Biochemist: The target is a DUF86 domain-containing protein from Actinomycetota, possibly just one domain of it: MVDTDRVRRLLVMLERYRDLLAEDAPDPFRRRHLVQTAAQICIDLANHVIAADGHRTPRDYGDAFRVLAEVGVLDDGLAGRMIALAGARNLIVHLYAEVDDELLARSIRDGGLDDLGAFAARIAALAA

The starting design is a 64-residue minibinder: SNSGFENFKKSMAELFKRSAKNASREALEEALKDAESNLEVVVDEDTRRFFRAMIRILKEALAQ

Modelled complex:
Amino acid sequence: MVDTDRVRRLLVMLERYRDLLAEDAPDPFRRRHLVQTAAQICIDLANHVIAADGHRTPRDYGDAFRVLAEVGVLDDGLAGRMIALAGARNLIVHLYAEVDDELLARSIRDGGLDDLGAFAARIAALAA
Amino acid sequence: SNSGFENFKKSMAELFKRSAKNASREALEEALKDAESNLEVVVDEDTRRFFRAMIRILKEALAQ
């Protein structure tokens, strides 16, 4: 069973990071941090649910969202979009110096904030 | 379902294209490895097309 206190704390943090990402024009360094941290909270939540309910062990962060879809926590569409959103985090890691921060911010705002919200709602239902 | 995902795909494709142009071979190889790993676990066809497009961009950059 999930640790409901841990889940609620992580969801509160995720909501805070969603709100900060929705604000206009924070500096590029802060924006990269906000994206990276929001994505990491989602990965941590996914891994916690997987471990707590004894589902198959994912191979990596993308597979964690796949496992949540396999067990019915996420639909296939939302799982795919979460994998794409977490991939934006890894773009920052791999292509660091070449990342256009304004394009990154636009990409997250163009659908990422809504997907973070939808993911949070699905996880919250498990802790209720 | 998210009405903004089409815009996300466009913005991310542009970001990848600009970022890959001057990236080191090592950075491109790591990004490609990550994109290929994600494609292995994505079922949704729209998202699969997104990752295939990213992989194509990265492979073209590596071929230069």

Where does it sit?

Structural biologist: Its three helices lie against a mostly helical site, where glycines, alanines and larger hydrophobic residues mingle with charged and polar ones. All structures and binding effects here are computed predictions, with no experimental measurement behind them.

Biochemist: Trial 1 changes the binder with p.Asn22Lys in helix 1 and p.Thr47Val in helix 3. What happens?

Structural biologist: Asn22 grazes target Glu98, and Thr47 rests on target Gly80. With the edits, the modelled interface improves, and both carry forward. Lys22 lies against target Glu98, while Val47 adds target Arg81. Replacing a hydroxyl with a methyl may suit that surface, though either edit could be responsible.

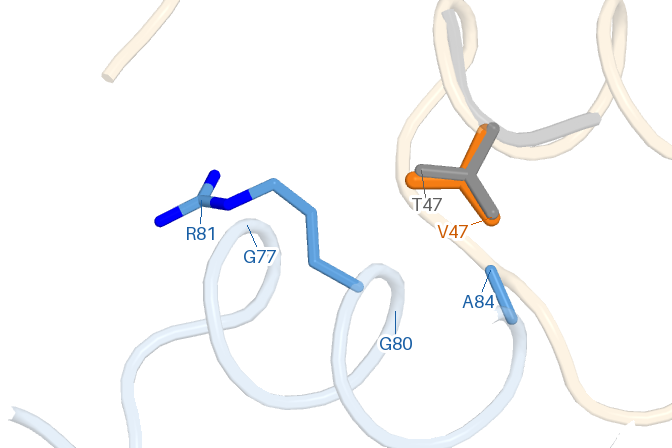
Binder p.Thr47Val, with the old side chain gray, the new one orange, and target Gly77, Gly80, Arg81 and Ala84 blue. Each close-up shows one of several predicted models, with close polar atoms joined by dashes; the text goes by what most predictions agree on, which may be fewer bonds.

Biochemist: Trial 2 adds p.Val43Thr and p.Phe50His to the best design so far. How does it compare?

Structural biologist: Val43, in a loop, contacts target Arg66 and Asp76; Phe50, in helix 3, covers target Ala84. Predicted binding is about the same, so neither edit stays. Both replacements only skim those partners, and binder Arg18 leaves target Leu103, suggesting these contacts have some slack.

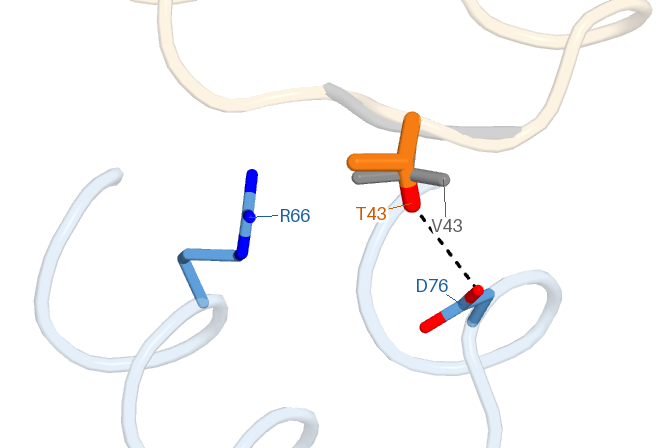
Binder p.Val43Thr beside target Arg66 and Asp76.

Biochemist: What about trial 3, p.Glu40Arg with p.Val47Pro?

Structural biologist: Glu40, in helix 2, forms a salt bridge with target Arg59, and Val47 meets target Gly80 and Arg81. The modelled interface holds roughly level, and neither is kept. Arg40 puts a like charge near target Arg59, while Pro47 retains target Gly80. Proline may be tolerated because it sits near the start of helix 3.

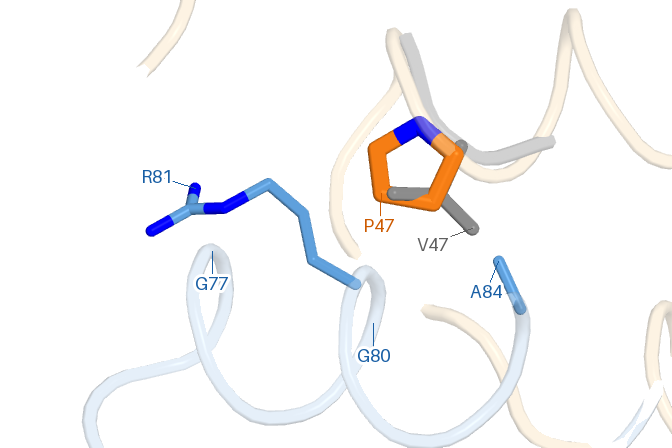
Binder p.Val47Pro near target Gly80 and Arg81.

Biochemist: And p.Ser19Val with p.Leu58Ile, in trial 4?

Structural biologist: Ser19, in helix 1, touches target Glu98 and hydrogen-bonds to its backbone; Leu58, in helix 3, has no stable target partner. Predicted binding hardly changes, so both are set aside. Val19 contacts target Leu95 instead, perhaps offsetting the lost bond, and Ile58 still lacks a partner.

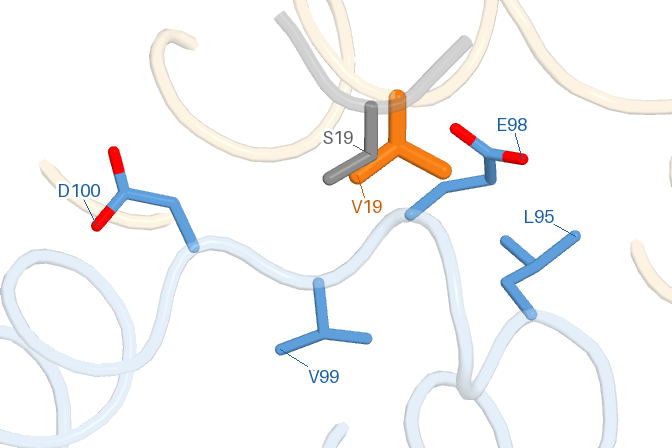
Binder p.Ser19Val among target Leu95, Glu98, Val99 and Asp100.

Biochemist: Trial 5 pairs p.Leu15Ala with p.Asp34Asn. Where are those?

Structural biologist: Leu15, in helix 1, nestles against target Asp100, Leu103 and Leu104. Asp34, in helix 2, hydrogen-bonds to target Tyr61 and Asn90. The pair is predicted to diminish binding greatly and is dropped. Ala15 scarcely reaches target Leu103, Asn34 keeps only the bond to target Tyr61, and neighbouring contacts shift. Lost hydrophobic bulk and a lost hydrogen bond could both contribute.

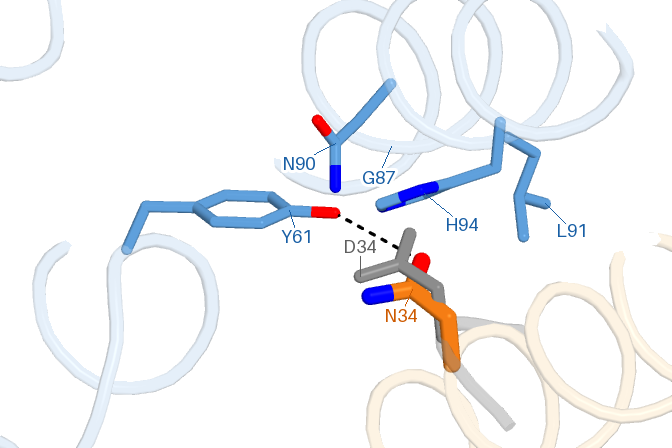
Binder p.Asp34Asn near target Tyr61, Asn90 and His94.

Biochemist: How does trial 6 fare, with p.Phe8Ser, p.Leu15Phe and p.Lys22Glu?

Structural biologist: Phe8, in helix 1, sits on target Ala84, Leu85 and Ser107, Leu15 on the patch just described, and Lys22 on target Glu98. The modelled interface deteriorates sharply, and nothing is kept. The binder cannot be placed reliably, so its new contacts are unknown. Serine may leave a cavity, phenylalanine may crowd its neighbours, and glutamate may repel target Glu98.

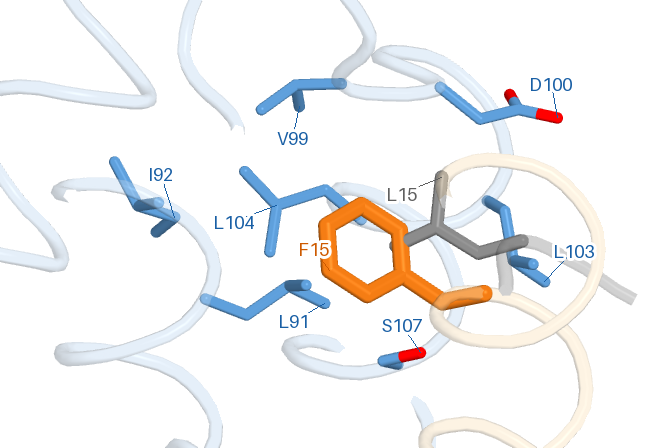
Binder p.Leu15Phe among target Leu91, Asp100, Leu103 and Leu104.

Biochemist: Trial 7 has p.Glu14Pro and p.Lys22Asn. What follows?

Structural biologist: Glu14 touches target Leu103 and forms a salt bridge with target Arg106; Lys22 meets target Glu98. These edits are predicted to diminish binding severely and are discarded. No dependable arrangement emerges. Proline, which lacks a backbone amide hydrogen, plausibly disrupts the middle of helix 1.

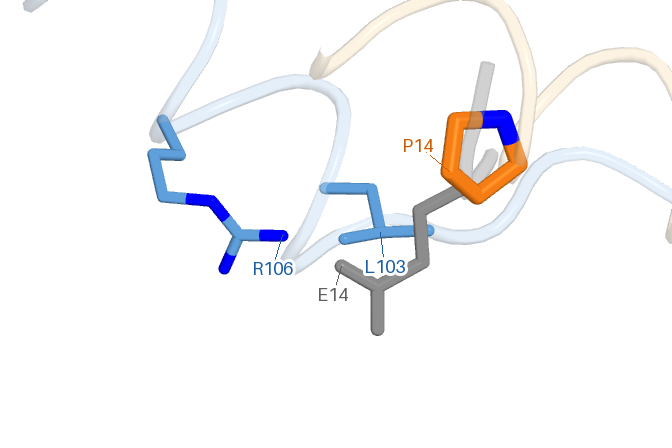
Binder p.Glu14Pro beside target Leu103 and Arg106.

Biochemist: What do p.Phe8Gln, p.Ala27Gln and p.Val41Ala do in trial 8?

Structural biologist: Phe8 covers target Ala84, Leu85 and Ser107. In helix 2, Ala27 brushes target His94 and Leu95, and Val41 contacts target Gly62, Asp63 and Arg66. The modelled interface deteriorates greatly, so none stays. The binder's position is uncertain, possibly because nonpolar packing is removed from two helices at once.

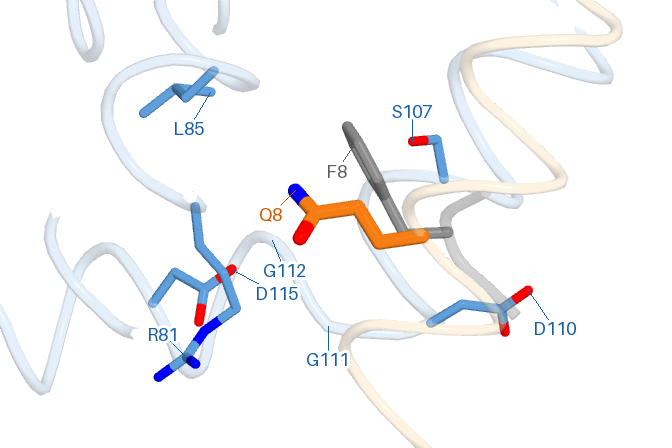
Binder p.Phe8Gln near target Leu85, Ser107 and Asp110.

Biochemist: Trial 9 combines p.Gly4Lys, p.Phe5Tyr and p.Phe50Leu. With what result?

Structural biologist: Gly4 grazes target Asp110 and Gly111; Phe5, also in helix 1, lies on target Arg81 and Ala84; Phe50 shares that alanine. The combination is predicted to diminish binding sharply and is dropped. There is no trustworthy placement to inspect, but altering both rings around target Ala84 may spoil their fit.

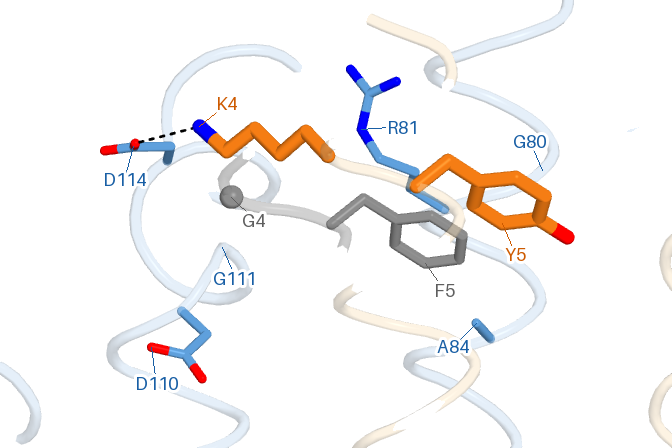
Binder p.Phe5Tyr and p.Gly4Lys near target Arg81, Ala84, Asp110 and Gly111.

Biochemist: And trial 10, with p.Lys22Glu, p.Ala27Leu and p.Val41Phe?

Structural biologist: Lys22 meets target Glu98, Ala27 skims target His94 and Leu95, and Val41 rests on target Gly62, Asp63 and Arg66. The modelled interface deteriorates badly, and the edits are discarded. The new contacts are unresolved; charge repulsion at binder position 22 or crowding at 41 are possible causes.

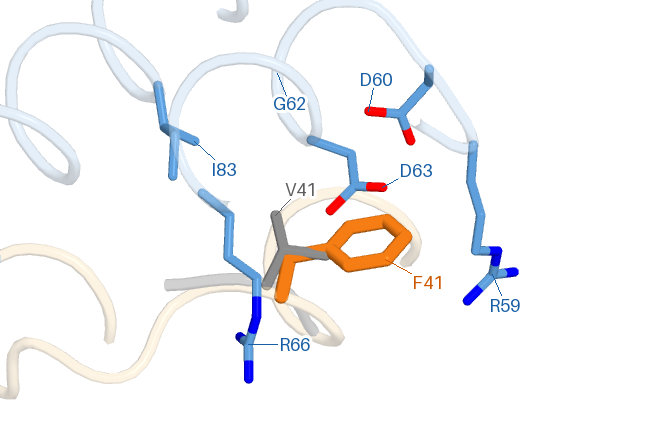
Binder p.Val41Phe beside target Gly62, Asp63 and Arg66.

Biochemist: Trial 11 brings p.Phe5Ala and p.Ala23Ser. How does it go?

Structural biologist: Phe5 covers target Arg81 and Ala84, while Ala23, in a loop, lightly touches target Leu95 and Glu98. The pair is predicted to diminish binding greatly and is left behind. The model gives no reliable complex. Losing the ring seems the likelier cause, though it is not tested alone.

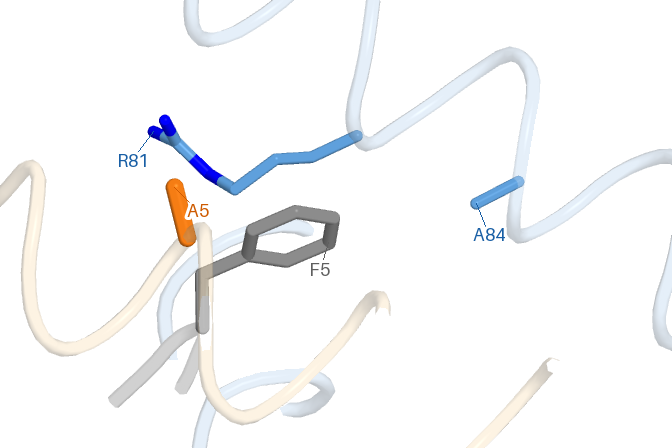
Binder p.Phe5Ala beside target Arg81 and Ala84.

Biochemist: What of the loop edits in trial 12, p.Val43Glu and p.Asp44Glu?

Structural biologist: Val43 contacts target Arg66 and Asp76, and Asp44 touches target Gly77. The modelled interface deteriorates steeply, so neither stays. Both glutamates form salt bridges with target Arg66 but also approach the negative target Asp76. Contacts rearrange elsewhere, with binder Asp34 losing target Tyr61 and binder Met12 losing target Ser107. Repulsion and that rearrangement may outweigh the new bridges.

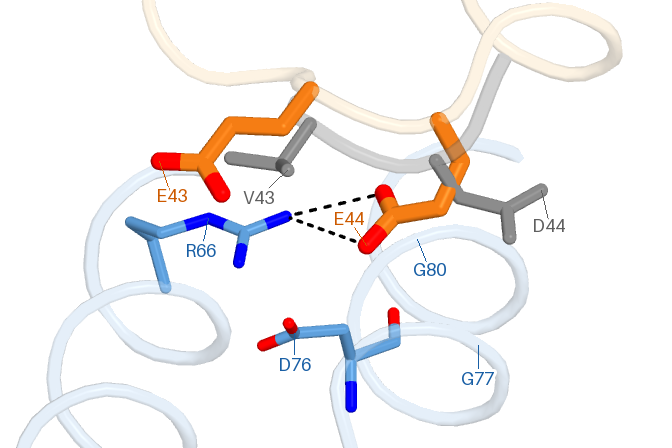
Binder p.Asp44Glu and p.Val43Glu near target Arg66, Asp76 and Gly77.

Biochemist: Trial 13 makes p.Phe8Tyr, p.Arg18Asn and p.Leu28Met. What is predicted?

Structural biologist: Phe8 sits on target Ala84, Leu85 and Ser107. Arg18, in helix 1, forms a salt bridge with target Asp100 and touches target Leu103; Leu28, in helix 2, grazes target Leu95. The set is predicted to diminish binding severely and is dropped. Placement is unreliable, so a poorly accommodated hydroxyl and the lost bridge are only candidate explanations.

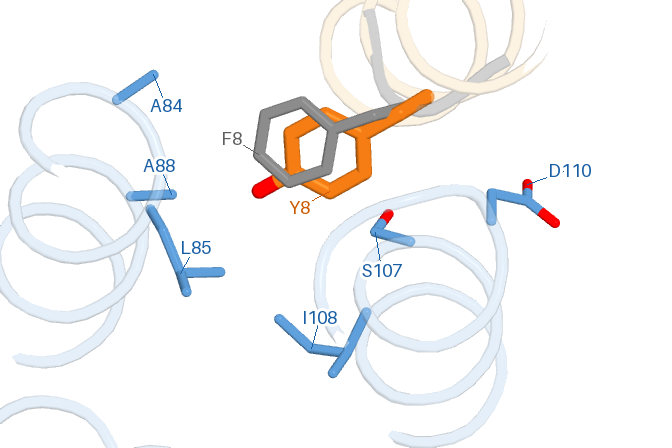
Binder p.Phe8Tyr, laid onto the earlier design's pose, near target Ala84, Leu85 and Ser107.

Biochemist: How about p.Ser11Gln, p.Ala27His and p.Asp34Leu in trial 14?

Structural biologist: Ser11, in helix 1, touches target Ser107 and hydrogen-bonds to target Asp110. Ala27 brushes target His94 and Leu95, and Asp34 bonds to target Tyr61 and Asn90. Predicted binding is essentially unchanged, and none is kept. Gln11 bonds to the backbone of target Ser107, His27 meets target Leu95, and Leu34 lies against target Tyr61 and Asn90. These contacts may compensate for the lost hydrogen bonds.

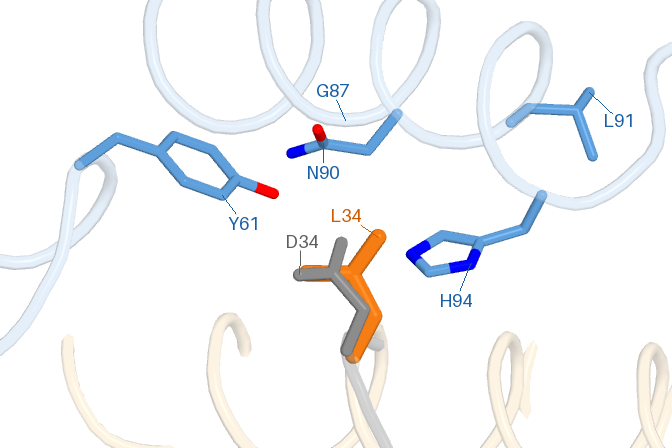
Binder p.Asp34Leu near target Tyr61, Asn90 and Leu91.

Biochemist: Trial 15 has p.Glu30Val, p.Val43Ile and p.Val47Met. What happens there?

Structural biologist: Glu30, in helix 2, leans on target His94, Val43 on target Arg66 and Asp76, and Val47 on target Gly80 and Arg81. The modelled interface deteriorates greatly, and all are discarded. The binder's placement is in doubt; perhaps the longer side chains lack room where the proteins approach closely.

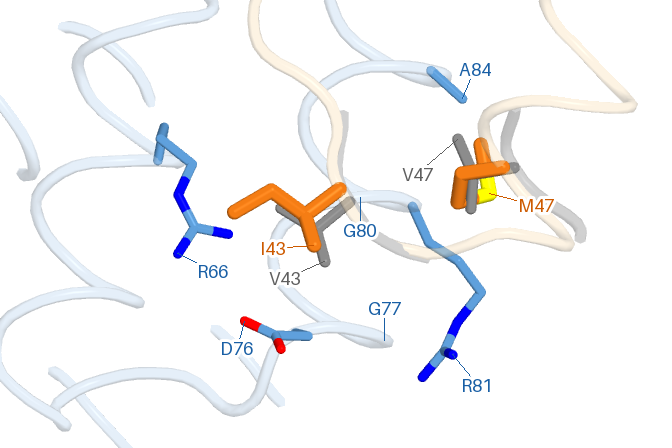
Binder p.Val47Met and p.Val43Ile, laid onto the earlier design's pose, near target Arg66, Asp76, Gly80 and Arg81.

Biochemist: And trial 16, p.Lys22Asn with p.Ala31Leu?

Structural biologist: Lys22 contacts target Glu98, and Ala31, in helix 2, only just reaches target His94. The pair is predicted to boost binding and gives the best design so far. The restored Asn22 still touches target Glu98, while Leu31 spans target Asn90, His94 and Leu95. Leucine probably fills unused space, although the edits are not separated and binder Phe5 loses target Ala84.

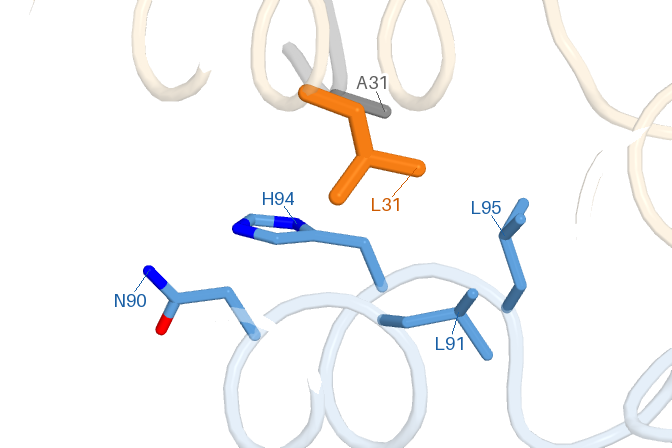
Binder p.Ala31Leu among target Asn90, Leu91, His94 and Leu95.

Biochemist: Trial 17 adds p.Phe16Leu, p.Arg18Lys and p.Glu29Gln. How does that compare?

Structural biologist: Phe16, in helix 1, rests on target Leu91, and Arg18 engages target Asp100 and Leu103. Glu29, in helix 2, has no lasting target contact. The modelled interface improves, and all three carry forward. Leu16 merely skims target Leu91 and Leu95, Lys18 hardly reaches the arginine's partners, and Gln29 remains free, so their own contacts don't explain the gain. Repacking might: target Leu91 trades binder Leu15 for binder Met12 and Leu31, and binder Phe5 regains target Ala84.

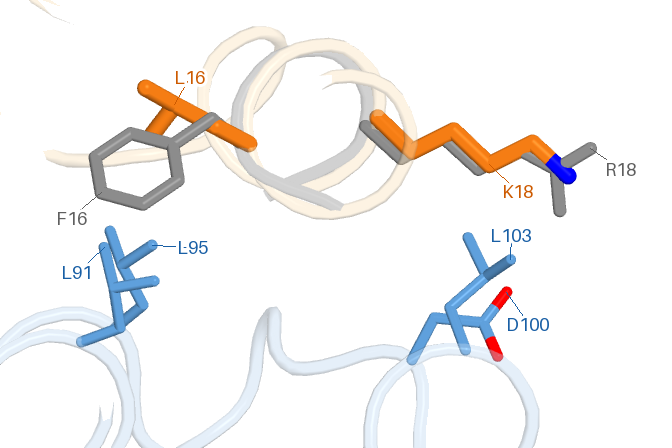
Binder p.Arg18Lys and p.Phe16Leu near target Leu91, Leu95, Asp100 and Leu103.

Biochemist: What comes of p.Phe5Val and p.Phe8Tyr in trial 18?

Structural biologist: Phe5 covers target Arg81 and Ala84, and Phe8 covers target Ala84, Leu85 and Ser107. The edits are predicted to diminish binding sharply and are dropped. Val5 only grazes target Arg81 and Asp110; Tyr8 keeps target Ser107 and hydrogen-bonds to the backbone of target Leu85. That bond apparently cannot repay the lost hydrophobic packing.

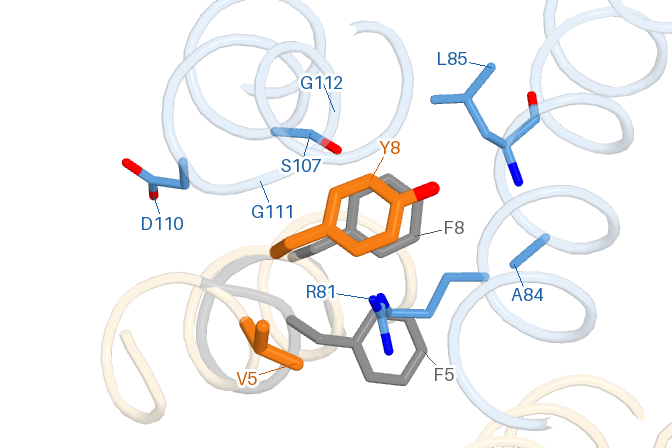
Binder p.Phe8Tyr and p.Phe5Val near target Arg81, Ala84, Leu85 and Ser107.

Biochemist: Trial 19 pairs p.Asn38Ile with p.Phe50Trp. What does that do?

Structural biologist: Asn38, in helix 2, contacts target Tyr61 and Ile83, hydrogen-bonding to the tyrosine; Phe50 lies on target Ala84. The modelled interface deteriorates greatly, so neither stays. Both replacements keep their neighbours, but that hydrogen bond disappears, as does one from the backbone of binder Met12 to target Ser107. Lost polar pairing or tryptophan's bulk could be responsible.

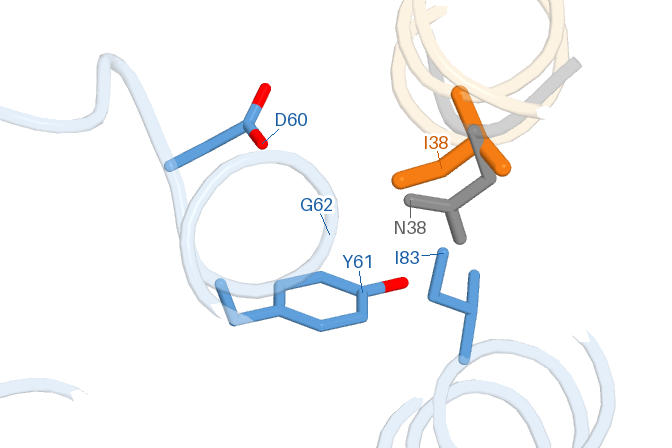
Binder p.Asn38Ile among target Asp60, Tyr61, Gly62 and Ile83.

Biochemist: Which design is best overall?

Structural biologist: The one from trial 17: SNSGFENFKKSMAELLKKSAKNASREALQELLKDAESNLEVVVDEDVRRFFRAMIRILKEALAQ

It carries p.Phe16Leu, p.Arg18Lys, p.Glu29Gln, p.Ala31Leu and p.Thr47Val. Together they are predicted to boost binding greatly over the start, and the interface is modelled with confidence.

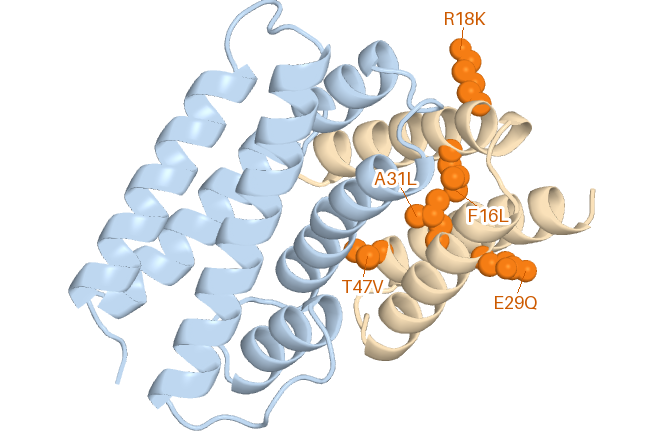
The whole final complex, with the target pale blue, the binder pale orange, and side chains that differ from the start as orange spheres.

Biochemist: So what does this target want from a binder?

Structural biologist: Since the edits come in groups, individual preferences are inferred. On binder helix 1, the predictions favor phenylalanines at 5 and 8 around target Ala84, with hydrophobic Met12 near target Ala88 and Leu91, and Leu15 against target Leu103 and Leu104. On helix 2, they favor leucine at 31 beside target His94 and Leu95, and a hydrogen-bonding asparagine at 38 facing target Tyr61. Compact valines suit binder positions 41, 43 and 47, while binder Phe50 and Phe51 cover the patch at target Ile83 and Ala84.

Some polar contacts look negotiable, including those at binder positions 18, 19, 34 and 40. The predictions disfavor combinations that shrink or add hydroxyls to binder Phe5 and Phe8, resize binder Leu15 or Val41, put proline in the middle of helix 1, or bring glutamates close to target Asp76.